# Editing a minibinder against a Paraflavitalea Zn-ribbon protein

The target was the DUF2116 family Zn-ribbon domain-containing protein from Paraflavitalea, possibly just one domain of it: MNNEARTCPTCGKTIKGRADKRFCDDYCRNNYNNQLNSDSVNYVRNVNNILRRNRRILEETMEGVERATARSKAELAKKGYRFDFFTSIFTNKEKETYYYCYEYGFKEIAHDKCIIVRNKTQKLEAAGGKG

The starting design was a 90-residue minibinder: ESRFERLMRLLRRNRREVAEVLREVKDKEGFLEGIAKGEIDASVHLATLLAVLPVNDEALQALVNFYGAGDATEKEYEELAKEIKKIMNQ

A model of the two together, with the target as the first chain:
């Protein structure tokens, strides 16, 4: 029942051998490490994919339009837009707030409408030039 | 009917309601100058004001179509600014 034996993190079996051995074999070690890396990479990748999809939705909405267009929040949501994910916000002197996914952004206006715009500078380096 | 002609017609048709929301503009000279120059911030601010009144839905869409397309002329922006000024002064 009780023993001082170490157990393998992958399969749960007792590990035999040297005290510094942490897995049954190379298979269990590789599987564990692959799962650990996959979980952390998947989280970051998922967030990045959401942001990129948001950007693509806005880009497609502005196809054929140089400066701005209008859509409802319902239309953007139907396309899969995730309103809780953005890369930056901008608030102009009129206290109007824009939410950007990279160079494309939107501002909510009354009655479930949004104005979609493109950032005219498109320079993250210029915006990030201050410490 | 061009995007500009549609916008002007709808602003004129709704001039009383448009005038009401324009009373909230604090820097009228700066606002009109921005409109005349086709500055996107001024155009978006006008759209935000129009959006307050549900009766202005067609005018709002016409405005966004006008400045959003990016092909409006200097003369059209100047004429828009004159019309907005006229409406403000009613």

The site lay across the target's strands and adjoining loops. It combined small residues (A68, T69, A70) and larger hydrophobic ones (Y98, I109, I115, V117) with charged side chains, including E66, R67, E94, E96, K107 and K113. The binder faced it mainly with helices 3 and 4.

All structures and binding outcomes here were predictions drawn from modelled interfaces, not measurements. Each variant was made from, and compared with, the best design so far, called the working design. Edits always refer to binder residues.

## Variant 1: V64Y and Y67W

On helix 4, binder V64 rested against target T69 and A70, and binder Y67 against target A68. Enlarging them to tyrosine and tryptophan lowered predicted affinity. The variant could not be placed reliably on the target. Crowding against these small residues was a plausible cause, though neither edit could be blamed alone.

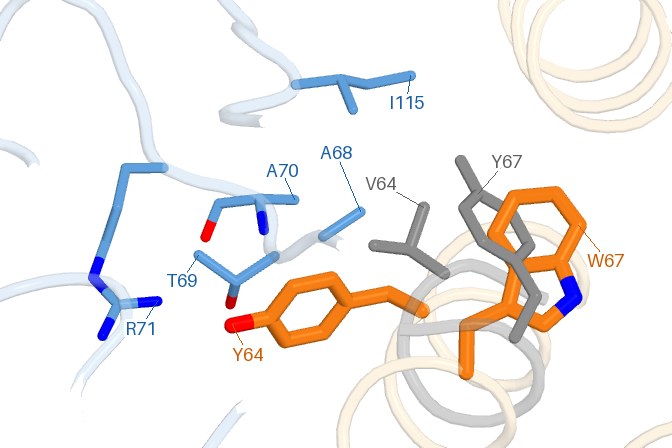
V64Y and Y67W laid onto the earlier design's pose near target A68, T69, A70 and I115, with old side chains gray, new ones orange and target residues blue. In every panel, a dashed line is a polar contact in that particular model; some don't hold up in repeat predictions, and the text doesn't count them.

## Variant 2: A47V

Binder A47, on helix 3, only grazed target I115. With valine there, the modelled interaction got weaker, and no dependable pose emerged. A light contact need not mean spare room: valine's branched side chain may not have fitted, and it also suits a helix less well than alanine.

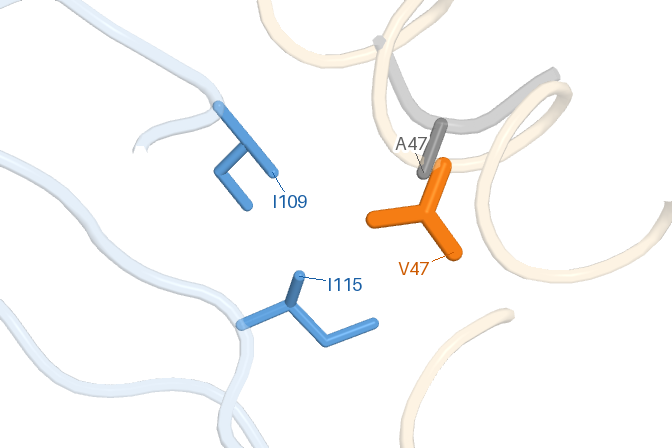
A47V beside target I109 and I115.

## Variant 3: G68Y

Tyrosine replaced binder G68 on helix 4, whose backbone hydrogen-bonded to the backbone of target E66 and R67. Predicted affinity fell sharply, and the binding geometry became uncertain. Having no side chain, glycine probably let the two backbones approach more closely than tyrosine could.

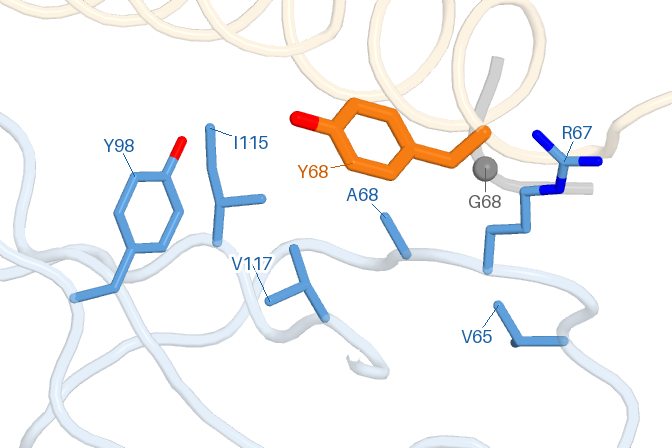
G68Y among target V65, R67, A68, Y98, I115 and V117.

## Variant 4: E39W and G68D

Binder E39, a loop residue at the edge of target R67, became tryptophan, while the backbone-bonding G68 became aspartate. The pair was predicted to destabilize the complex greatly. No trustworthy contacts could be read. Aspartate may have obstructed the backbone pairing and brought negative charge near target E66, but the tryptophan could also have contributed.

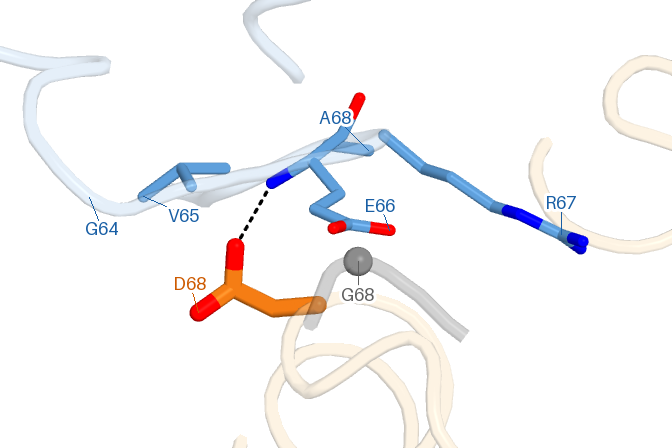
G68D beside the target stretch from G64 to A68.

## Variant 5: G70Y

Binder G70, in the loop after helix 4, made only glancing contact with target E66 and R67. Tyrosine at this position weakened the modelled interaction and left the pose unresolved. The contacts did not explain the loss, although the loop may have needed a backbone shape that glycine adopts easily.

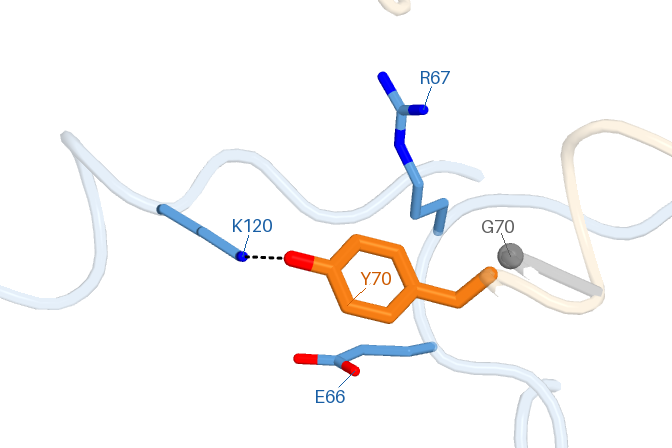
G70Y near target E66, R67 and K120.

## Variant 6: H45Y and G68V

Binder H45, on helix 3, lay against target E94 and hydrogen-bonded to target E96. It became tyrosine, and binder G68, paired with the target backbone, became valine. Predicted affinity fell, with no convincing placement of the binder. Aromatic, acidic and branched replacements for G68 had now all accompanied losses, suggesting a lack of space, though only G68Y had been tested alone.

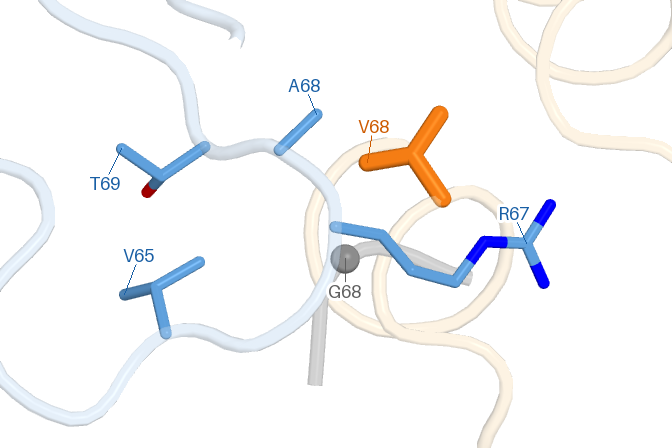
G68V next to target V65, R67, A68 and T69.

## Variant 7: H45K and A69K

Lysines replaced binder H45, which met target E94 and E96, and binder A69, which brushed target E66 from helix 4. The modelled interaction got weaker, so the starting sequence remained the working design. The pose was too uncertain to show whether salt bridges formed. Placing positive charges near glutamates was apparently not enough, perhaps because exposed, flexible side chains gain little by pairing.

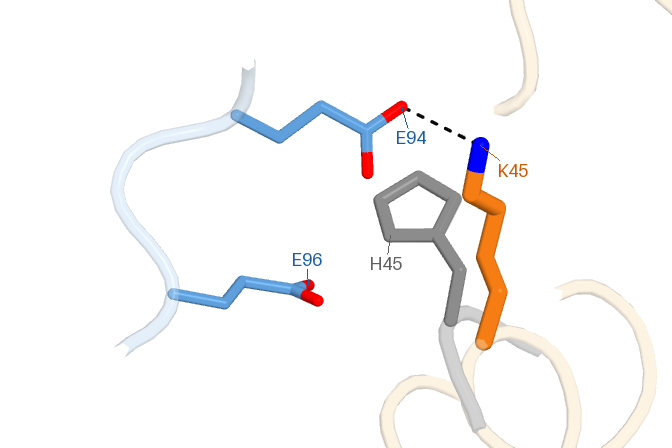
H45K with target E94 and E96.

## Variant 8: V52K and V64M

Binder V52, on helix 3, scarcely reached target H111, while binder V64 sat against target T69 and A70. They became lysine and methionine. Predicted affinity rose greatly, and both edits entered the working design.

Binder M64 kept the valine's partners and added target I115, whereas binder K52 only skimmed target A110. Elsewhere, binder V44 gained packing against target I115, binder T48 a hydrogen bond to target K107, and binder D57 packing against target K113. Binder I40 lost its packing on target R67, and binder H45 its packing and hydrogen bond with the target glutamates.

Methionine's reach may have helped, but the scattered changes suggested that the whole interface had shifted. Neither edit could be credited separately.

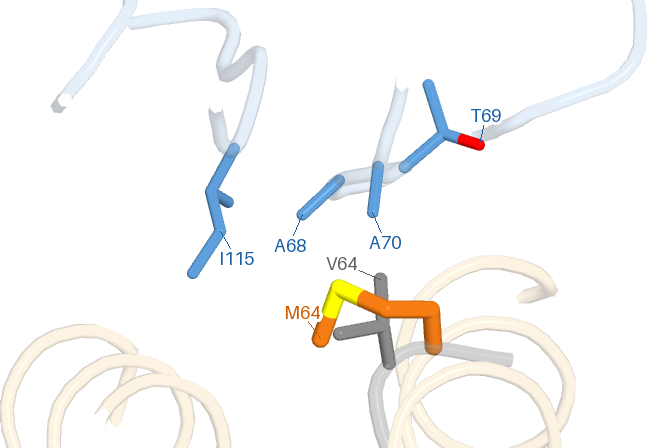
V64M against target A68, T69, A70 and I115.

## Variant 9: H45R and D57W

Binder H45, now only just touching target E94, became arginine. On helix 4, tryptophan replaced binder D57, which had packed against target K113 and formed a salt bridge with it. The modelled interaction became much weaker.

Binder R45 stayed marginal, and binder W57 lay against target A70 and K113 without the charge pairing. Binder T48 lost its hydrogen bond to target K107, and binder Y67 its packing against target R67 and A68. The new ring contacts probably could not repay these losses.

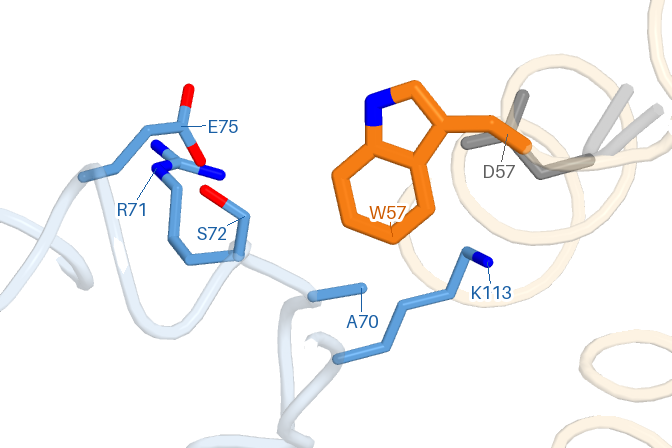
D57W near target A70, R71, S72, E75 and K113.

## Variant 10: A47I and Y67W

Isoleucine replaced binder A47, at the fringe of target I115, and tryptophan replaced binder Y67, which leaned on target R67 and A68. A steep drop in predicted affinity followed, and no reliable arrangement was found. Extra bulk at either position had accompanied earlier losses, so one or both may have been short of room.

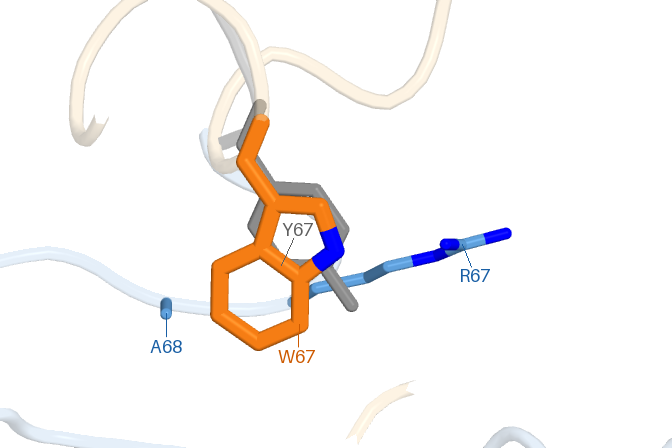
Y67W beside target R67 and A68.

## Variant 11: A47V

Valine was tried again at binder A47, still in light contact with target I115, this time with K52 and M64 in the binder. The edit was predicted to destabilize the complex severely, and the binder's position was left in doubt. Two losses from the same isolated edit suggested that this spot needed a very small side chain.

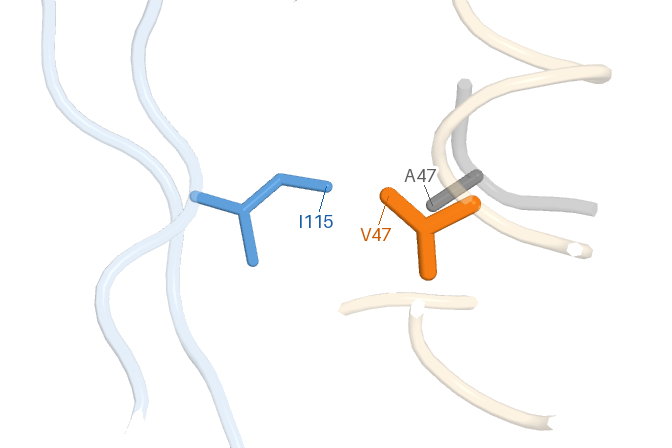
A47V next to target I115.

## Variant 12: T48V and M64F

Binder T48, on helix 3, hydrogen-bonded to target K107 and touched target I109, while binder M64 covered target T69, A70 and I115. With valine and phenylalanine in their places, predicted affinity fell a long way. There was no credible pose to inspect. Valine resembles threonine in shape but lacks the bonding hydroxyl, and phenylalanine bends less readily than methionine, so either could have been responsible.

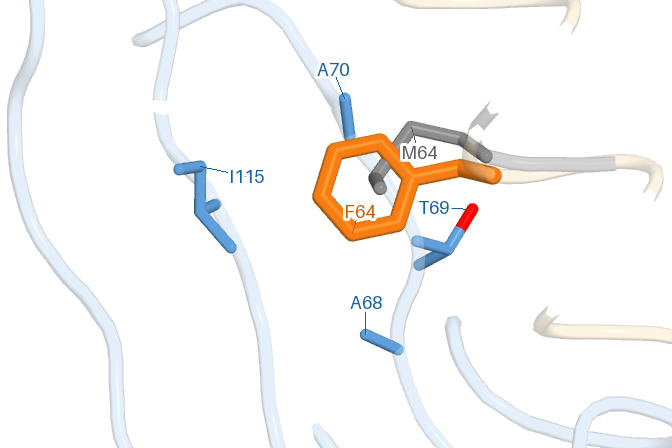
M64F among target A68, T69, A70 and I115.

## Variant 13: A47E and L60E

Glutamates replaced binder A47, close to target I115, and binder L60, which packed against target I109 from helix 4. The modelled interaction weakened drastically, and the complex had no well-defined geometry. Both positions faced isoleucines, where a carboxylate would likely give up water without gaining a good polar partner.

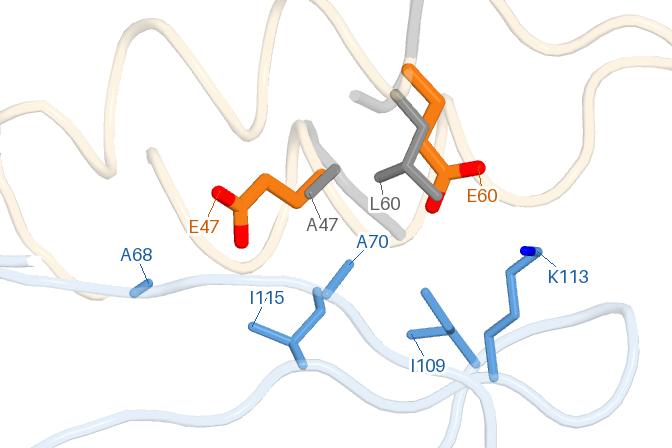
L60E and A47E laid onto the earlier design's pose, with target A68, A70, I109, K113 and I115.

## Variant 14: D57E

Binder D57, which packed and paired its charge with target K113, was lengthened by one methylene to glutamate. Predicted affinity fell. Binder E57 kept the salt bridge but not the packing, and binder L60 lost its hold on target I109, although binder H45 regained packing against target E94. Length seemed to matter as well as charge, with the longer acid perhaps nudging helix 4 away from the strands.

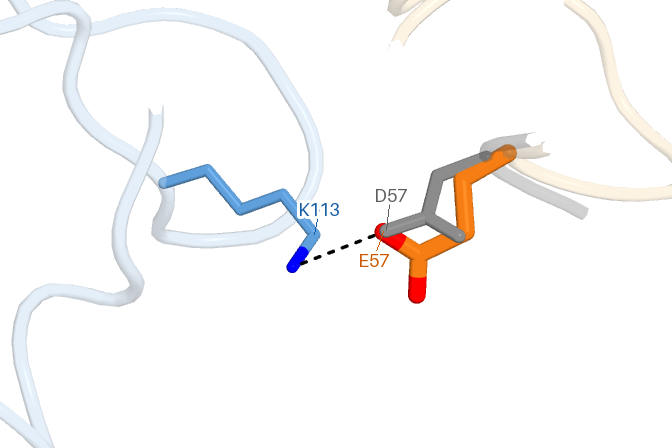
D57E with target K113.

## Variant 15: T48D and A69Y

Aspartate replaced binder T48, the partner of target K107 and I109, and tyrosine replaced binder A69, on the margin of target E66. Together they were predicted to destabilize the complex.

Binder D48 formed a salt bridge with target K107, stayed against target I109 and hydrogen-bonded to the backbone of target A110. Binder Y69 met target G64 and V65, while binder A47 and K52 settled against target I115 and A110, respectively. These added contacts did not explain the loss. One possibility was the cost of partly burying aspartate, which also forms helices poorly.

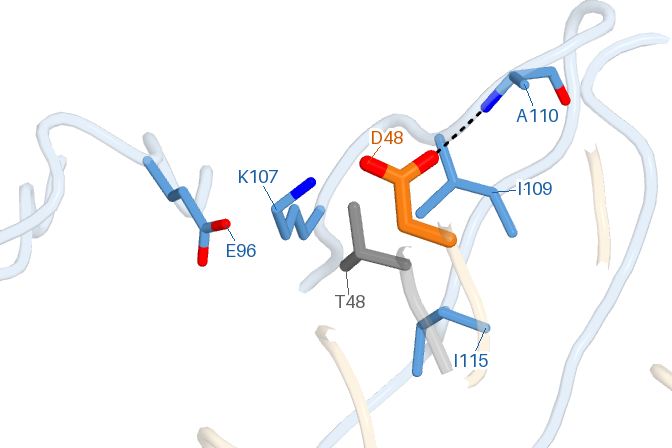
T48D among target E96, K107, I109, A110 and I115.

## Variant 16: I40M and L60M

Methionines replaced binder I40, on helix 3 against target V117, and binder L60, against target I109. The modelled interaction got stronger, and both edits were carried into the working design.

Binder M40 stayed on target V117, while binder M60 spanned target I109 and A70. Binder H45 gained packing against target E94, but binder D57 lost packing on target K113, and binder M64 on target T69 and A70. Flexible, unbranched side chains may have fitted this surface better, though the two contributions were not separated.

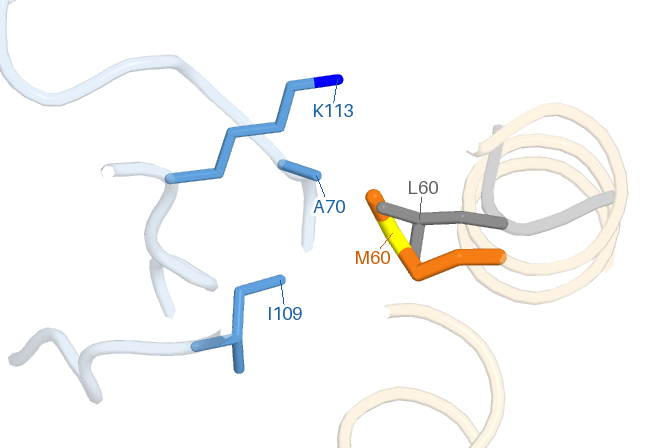
L60M beside target A70, I109 and K113.

## Variant 17: M60T

Binder M60, bridging target A70 and I109, was shortened to threonine. This lowered predicted affinity, and methionine stayed. Binder T60 hardly reached target I109. A backbone hydrogen bond appeared from binder A51 to target H111, and binder D57 and M64 regained packing on target K113 and A70, respectively. These gains apparently could not replace a long nonpolar side chain at binder position 60.

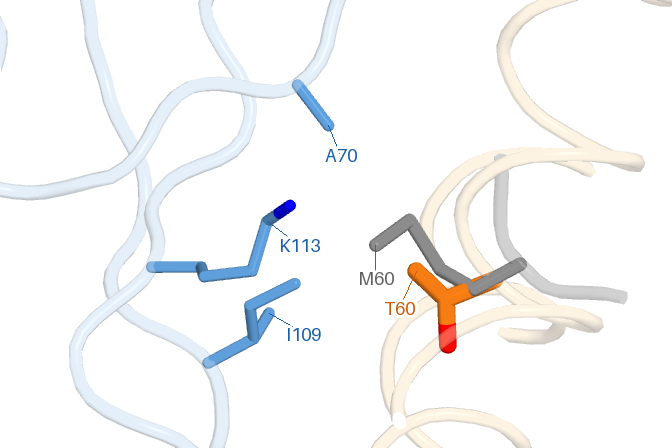
M60T near target A70, I109 and K113.

## Variant 18: M40E

Glutamate replaced binder M40, which rested on target V117. Predicted affinity was essentially unchanged, and the working design kept methionine. Binder E40 still lay against target V117, probably through its methylene groups, leaving its charge free to face water. This tolerance hinted that L60M had mattered more in variant 16, without establishing it.

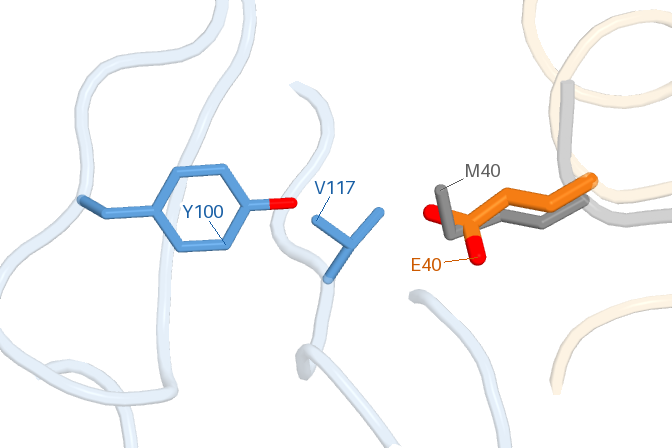
M40E beside target Y100 and V117.

## Variant 19: M64V

Binder M64, by now packed only against target I115, was returned to valine. The edit was predicted to stabilize the complex and was kept.

Binder V64 contacted target A68, T69 and I115. Binder H45 recovered its hydrogen bond to target E96, and the backbone of binder A51 bonded to target H111, while binder M60 lost its packing on target A70. With methionine one helical turn away, compact valine may have fitted better. Alternatively, V52K may have driven the gain in variant 8, but it was never tested alone.

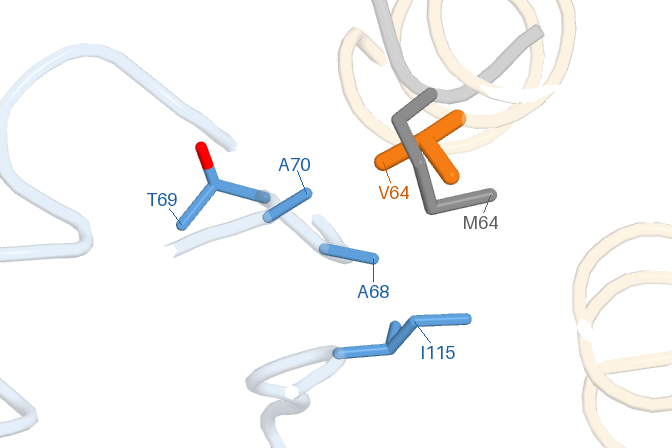
M64V against target A68, T69, A70 and I115.

## Final design: I40M, V52K and L60M

The best design overall was variant 19: ESRFERLMRLLRRNRREVAEVLREVKDKEGFLEGIAKGEMDASVHLATLLAKLPVNDEAMQALVNFYGAGDATEKEYEELAKEIKKIMNQ

Its modelled interaction was far stronger than that of the starting design, and its interface was predicted with confidence.

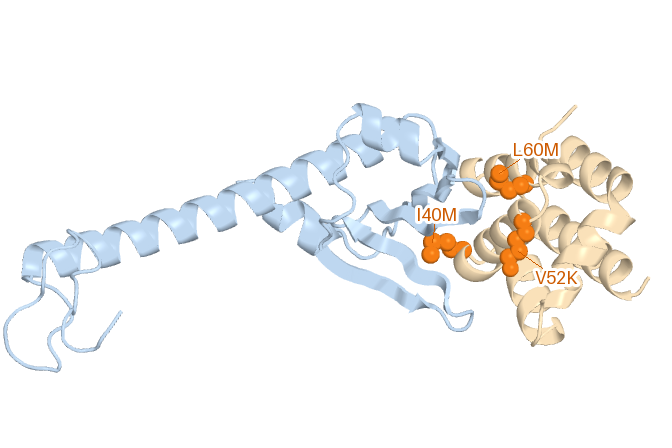
The whole final complex, with the target pale blue, the binder pale orange and side chains that differ from the start as orange spheres.

## What the predictions favored against this target

The predictions favored moderately sized nonpolar side chains over the target's strands. On helix 3, binder V44 covered target Y98 and I115, and binder A51 met target I109. On helix 4, binder M60 reached target I109, compact binder V64 fitted target A68, T69 and I115, and binder Y67 lay along target R67 and A68. Binder M40 touched target Y98 and V117, though that position also accepted glutamate. Binder K52 accompanied a large gain without an obvious contact to explain it.

Closely fitted polar contacts surrounded this packing. The favored arrangement had binder G68 pairing with the backbone of target E66 and R67, binder T48 hydrogen-bonding to target K107, and binder H45 to target E96. Binder D57 formed a salt bridge with target K113, where aspartate did better than glutamate.

Single edits argued against valine at binder position 47, tyrosine in place of binder G68 or G70, and a short polar residue at binder position 60. Paired edits cautioned, less directly, against aromatics at binder position 64, tryptophan at 57 or 67, and acids facing the target's isoleucines. Overall, the models favored side chains sized to the available space, and extra bulk or extra contacts alone did not ensure higher predicted affinity.